Scientist: Which surface of the target, small ribosomal subunit protein bS6, does this nanobody cover?

The target is: MREYYYEMVYILRPTMSDEEIEKGIEKVNSYVERYGGEVLKVDRWGRRQLAYPINDYDKGYYVLEYIRTTKNDFVKNMENFFRINEDVLRFLTFRLKPSEVKELKEKLSAKGEESSPSQESKGEE

The starting binder is: QLQLVESGGGLVQAGGSMRLSCAASRNSYVPYMGWHRQAPGKQRELVAKIEYLAIDYADSVKGRFTISRDNTKNTVYLQMNSLKVEDTAVYYCAAKEGFHSETYWGQGTQVTVSS

A model of the two together, with the target as the first chain:
Amino acid sequence: MREYYYEMVYILRPTMSDEEIEKGIEKVNSYVERYGGEVLKVDRWGRRQLAYPINDYDKGYYVLEYIRTTKNDFVKNMENFFRINEDVLRFLTFRLKPSEVKELKEKLSAKGEESSPSQESKGEE
Amino acid sequence: QLQLVESGGGLVQAGGSMRLSCAASRNSYVPYMGWHRQAPGKQRELVAKIEYLAIDYADSVKGRFTISRDNTKNTVYLQMNSLKVEDTAVYYCAAKEGFHSETYWGQGTQVTVSS
Repeated sequence: MREYYYEMVYILRPTMSDEEIEKGIEKVNSYVERYGGEVLKVDRWGRRQLAYPINDYDKGYYVLEYIRTTKNDFVKNMENFFRINEDVLRFLTFRLKPSEVKELKEKLSAKGEESSPSQESKGEE
Repeated sequence: QLQLVESGGGLVQAGGSMRLSCAASRNSYVPYMGWHRQAPGKQRELVAKIEYLAIDYADSVKGRFTISRDNTKNTVYLQMNSLKVEDTAVYYCAAKEGFHSETYWGQGTQVTVSS
């Protein structure tokens, strides 16, 4: 089976509380899994100033995720989900090149149990 | 391979203004574009960046410099106002194809601010 690795960035409304942010990320991750993706890492960049206002917000909460999948329609489905999610201001998906995949895998294996709690909760310890 | 074409730069008196521009040699969207600078004897430092709509400035230039971008042309601009002698440096355009990717650099352009 051909494997695809993606970097997804999505921007949540800045007025969401920290609890709402975490629930929003959990919802995104549940749809990643629904569409046949595996969440490898979640990086919370936090609230950042936008280069221009979106829906009158001048900030957004940035989330960066790394995804592995064998489904060739994963991006189509995931982007459709982002379009209808009222919490998501913008999103962008990048497919990783082979060299980028190698670097990602090395980072994930080098320090084990740190930056991706959702990945570690699936692991056998 | 991503190529960056910089323009602008030169000599300007303190208190003056200057505009730099940089175009990436690629049709698809480039999510990271920004400017760094390197003064003689110092390390290269961030000046301003746009990371997929996120905008950041170095503290030393906030309120004086403005970064902007034409997404349709993958071109980034740096408007520098109220220039100080301390802003004298070689200014480099920087770009990345993704947040995890390596940085591509322009050749650099000299900005000299005279008192």

Colleague: Mainly a sheet face, where the target's hydrophobic V9, W45, L64, L92 and F94 lie among charged residues such as E7, R48 and the nearby helix's E100. Numbering is sequential along each chain and follows no antibody scheme. All structures and binding changes here are computed, not measured.

Scientist: Is the F99L version a better binder than the starting design?

Colleague: No, it's predicted to be poorer. In CDR3, the binder's F99 lies against target E7, V9, W45 and L64, and its backbone hydrogen-bonds to E7. Leucine keeps only W45, probably because it covers less surface than the ring.

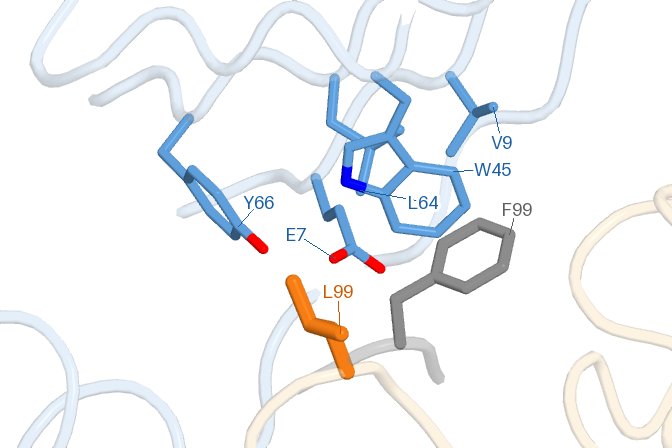
F99L beside target E7, V9, W45, L64 and Y66, with the old side chain gray, the new one orange and target residues blue. Each close-up shows one of several predicted models, with close polar atoms joined by dashes; the text counts only contacts that most of the models share.

Scientist: Would Y29T be preferred over the running best?

Colleague: No, neither is predicted to bind better. Threonine gives up this CDR1 tyrosine's contact with target L92, which suggests that contact is dispensable.

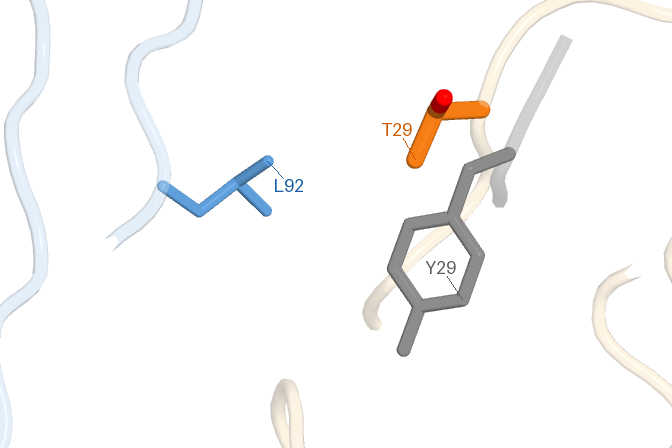
Y29T beside target L92.

Scientist: Could L53G weaken the interaction?

Colleague: Unlikely; it's expected to strengthen it, and it carries forward. This CDR2 position loses leucine's contacts with target Y52 and R90 but keeps its backbone hydrogen bond to target A51. The binder's own Y52 gains contact with target W45. Glycine's flexibility may help the loop settle.

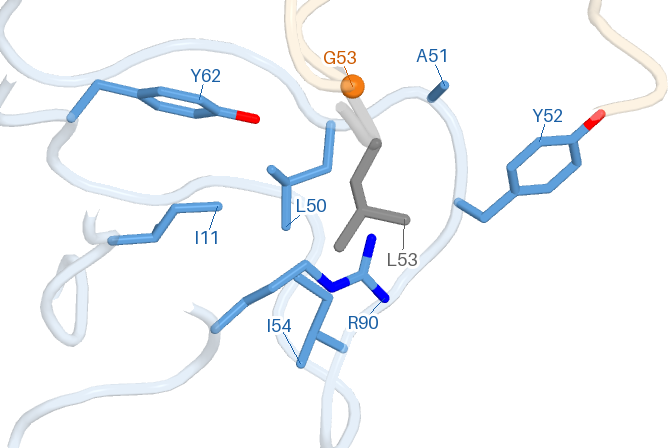
L53G with target A51, Y52, R90 and their neighbours.

Scientist: Tell me whether E102G affects binding.

Colleague: It seems to: predicted binding weakens greatly. Neither residue at this CDR3 position touches the target steadily, so the contacts don't explain the loss.

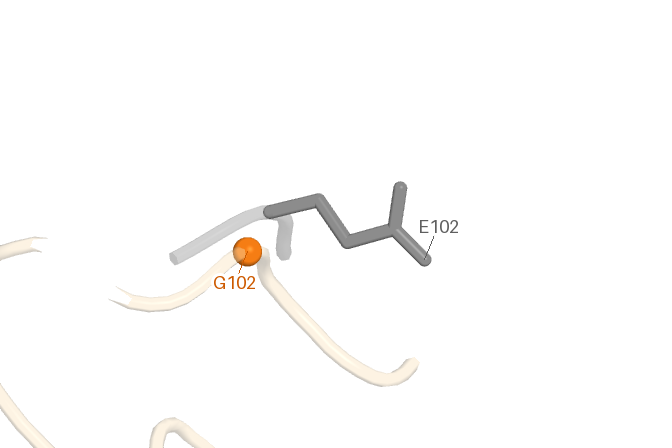
E102G, with no target residue close enough to draw.

Scientist: Does G98R make a better binder than the running best?

Colleague: Yes, it's predicted to, and it joins L53G. Glycine in CDR3 only grazes target E100, whereas arginine lies along target F94 and L96 and forms salt bridges with E7 and E100. A long, positively tipped side chain plausibly suits this hydrophobic patch bordered by acids. The binder also shifts, bringing its Y32 and H36 to the target's C-terminal tail around S118 and E120.

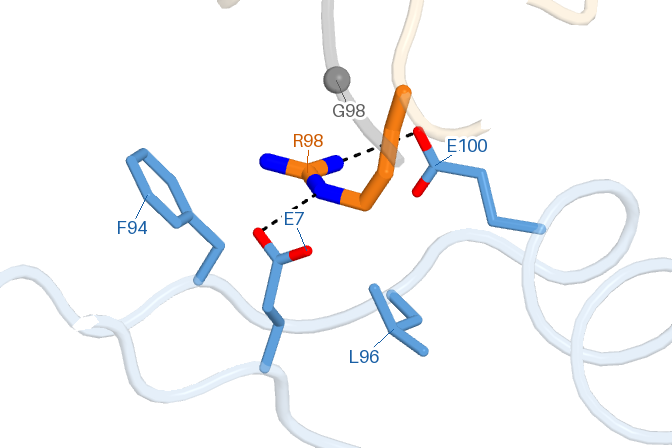
G98R with target E7, F94, L96 and E100.

Scientist: Would the binder's Y52L variant be preferred for engaging the target?

Colleague: No, the running best is predicted to bind far better. The CDR2 tyrosine now hydrogen-bonds to target E7 and nestles against V9, W45, L64 and F94. Leucine retains only target V9 and a backbone hydrogen bond to Y62, and the binder shifts. It apparently lacks the reach and polar tip this site favors.

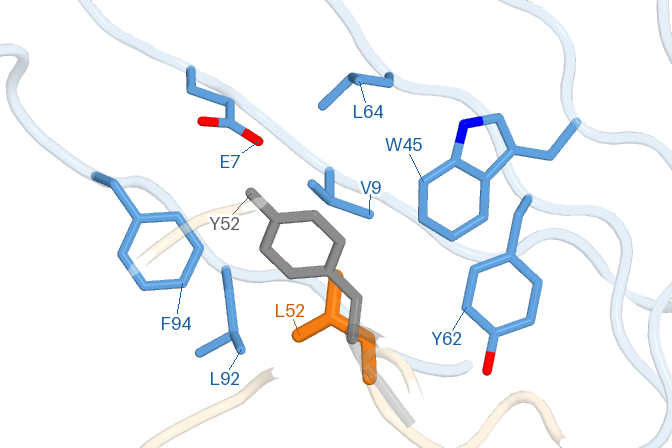
Y52L with target E7, V9, W45, Y62, L64 and F94.

Scientist: Could Y52F weaken the interaction?

Colleague: Yes, the prediction is a large loss. This variant can't be placed reliably on the target, so its contacts are unknown. Phenylalanine lacks only the hydroxyl, which suggests the hydrogen bond to target E7 matters.

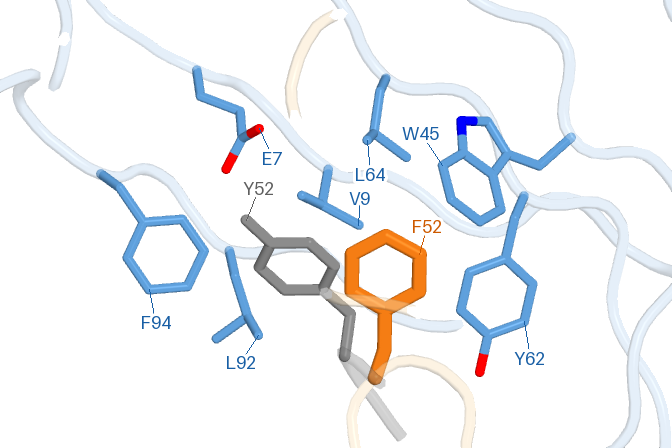
Y52F with target E7, V9, W45, Y62, L64 and F94.

Scientist: Does A54N affect binding?

Colleague: It doesn't appear to in the predictions. Asparagine keeps this CDR2 position's contacts with target R48 and Y62 and adds a hydrogen bond to R48. The binder's K49 loses one to target S118, perhaps offsetting the gain. Alanine stays.

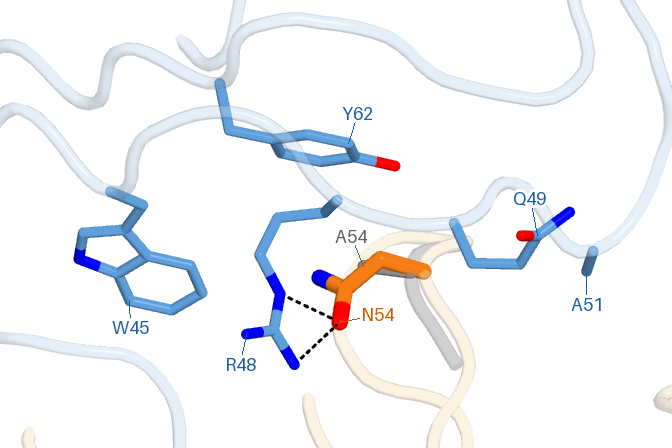
A54N with target W45, R48, Q49, A51 and Y62.

Scientist: In this round, is F99V a better binder than the running best?

Colleague: No, it's modelled as far poorer. In the running best, the binder's F99 rests against target Y66 and the helix residues E100, E103, L104 and K107. Valine instead meets target W45 and L64 in a shifted pose, and tail contacts are lost. As with leucine, a smaller aliphatic group seems a poor replacement for the ring.

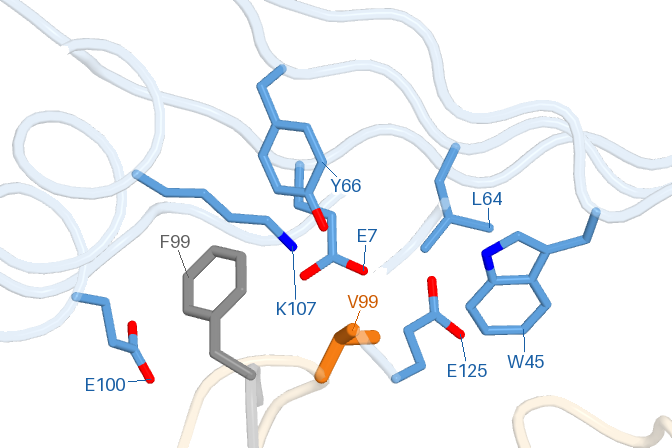
F99V with target W45, L64, Y66, E100 and K107.

Scientist: Would E51G be preferred over the running best?

Colleague: No, the running best is expected to bind better. This CDR2 glutamate touches target W45 and hydrogen-bonds to S118, possibly bracing the tail beside the sheet. Glycine only brushes target W45 and Y62, the binder moves, and its Y32 and H36 lose their bonds to target E120.

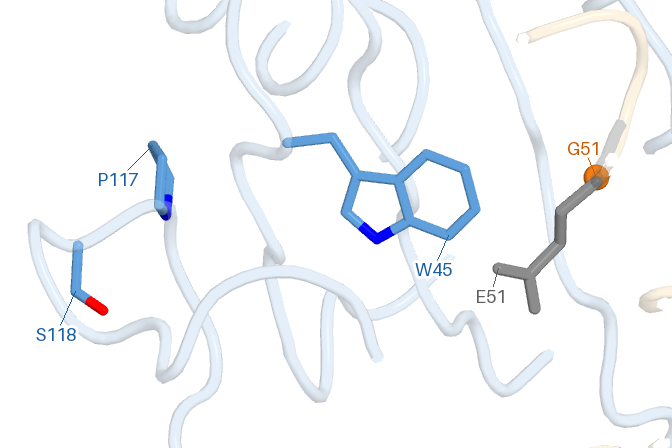
E51G with target W45, P117 and S118.

Scientist: Could Y52M in the binder weaken the interaction?

Colleague: Yes, it's predicted to weaken it greatly. Methionine reaches target V9, L92 and F94, but loses W45, L64 and the hydrogen bond to E7 as the pose changes. Flexible hydrophobic bulk seems insufficient here.

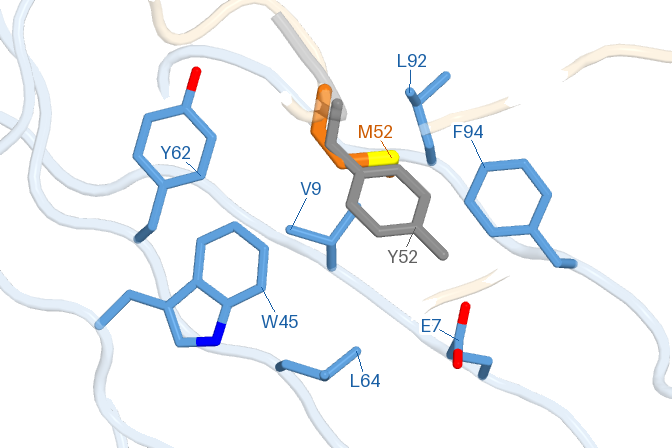
Y52M with target E7, V9, W45, L64, L92 and F94.

Scientist: Tell me whether R98V affects binding.

Colleague: It seems to: computed binding falls sharply. Valine still touches target E7, F94, L96 and E100, but the salt bridges vanish and the binder shifts. That points to charge as an important part of arginine's contribution.

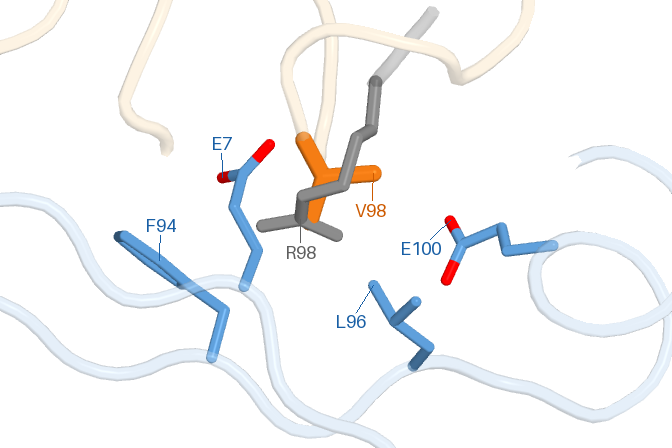
R98V with target E7, F94, L96 and E100.

Scientist: Is the R98Y version better than the running best?

Colleague: No, it's predicted to bind far more weakly. Tyrosine meets target E7, L96 and E100, but loses F94 and forms no salt bridge. The binder shifts and sheds tail contacts. Size and a hydroxyl apparently cannot replace a positive charge.

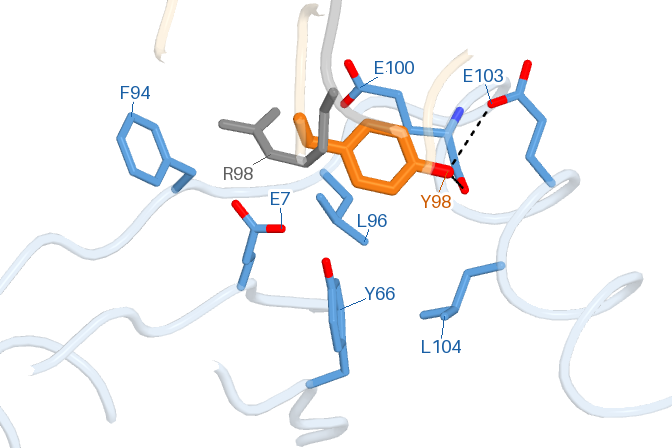
R98Y with target E7, F94, L96, E100 and their neighbours.

Scientist: Would the binder's Y52T substitution be preferred?

Colleague: No, the predictions strongly favor the running best. Threonine keeps target V9, W45 and the backbone bond to Y62, but loses E7, L64 and F94 in a shifted pose. Its hydroxyl probably sits on too short a side chain to do tyrosine's job.

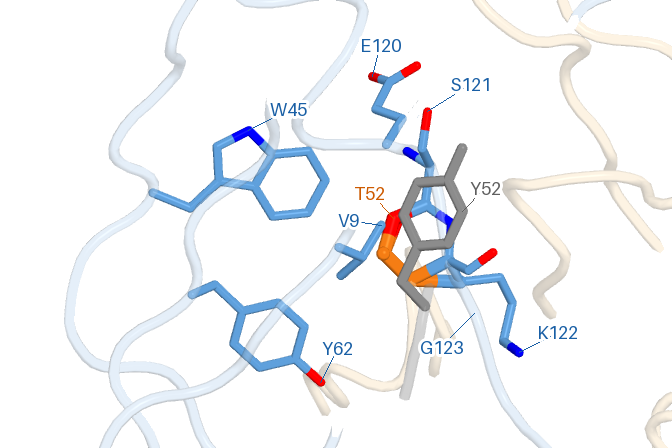
Y52T with target V9, W45, Y62 and E120 through G123.

Scientist: Could R98K weaken the interaction?

Colleague: Unlikely; predicted binding stays similar. Lysine touches the same target residues and keeps the salt bridge to E7, though not the one to E100. A long cation pairing with target E7 may therefore be enough. The running best keeps arginine.

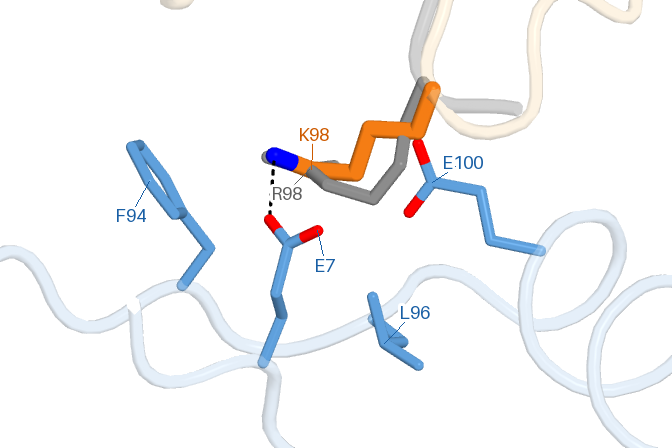
R98K with target E7, F94, L96 and E100.

Scientist: Does R98A change how well the binder binds?

Colleague: It seems to: modelled binding is much weaker. Alanine barely reaches target E100, and the binder shifts and loses tail contacts. Removing both the salt bridges and the cover over target F94 and L96 likely accounts for the drop.

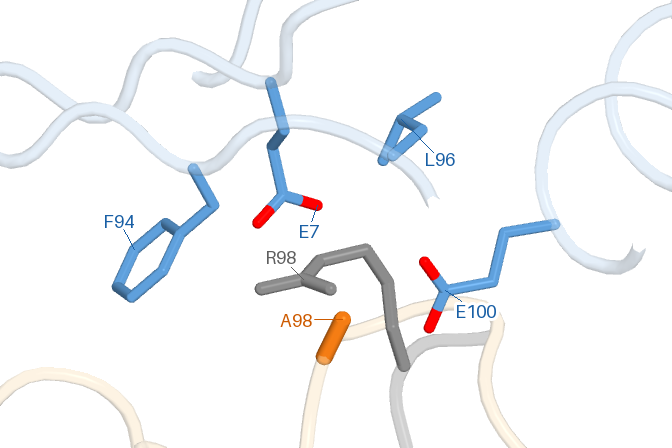
R98A with target E7, F94, L96 and E100.

Scientist: Which design is best overall?

Colleague: L53G+G98R, which is predicted to bind far better than the start and has a confidently modelled interface.

Its sequence is: QLQLVESGGGLVQAGGSMRLSCAASRNSYVPYMGWHRQAPGKQRELVAKIEYGAIDYADSVKGRFTISRDNTKNTVYLQMNSLKVEDTAVYYCAAKERFHSETYWGQGTQVTVSS

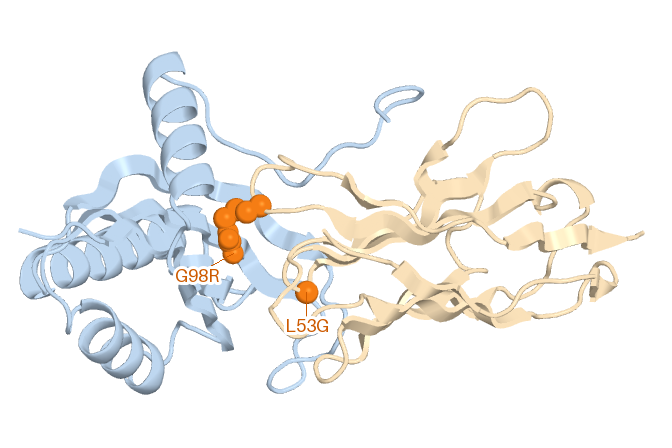
The whole final complex, with the target pale blue, the binder pale orange and the L53G+G98R substitutions as orange spheres.

Scientist: So what does this target want from a binder?

Colleague: The predictions favor an interface carried by CDR2 and CDR3. At binder position 52 they favor tyrosine, whose ring covers the hydrophobic sheet while its hydroxyl reaches target E7. At 98 they favor arginine or lysine, lying across target F94 and L96 and pairing with E7, and at 99 phenylalanine, against target Y66 and the adjacent helix. Around these, they prefer glycine to leucine at binder position 53, where the backbone bonds to target A51, and glutamate at 51, between target W45 and S118. Threonine at 29 and asparagine at 54 appear tolerated in the binder.

They argue against uncharged residues at binder position 98, smaller aliphatic ones at 99, replacements at 52 that offer only part of tyrosine's chemistry, and glycine at 51 or 102, even though 102 makes no steady contact with the target.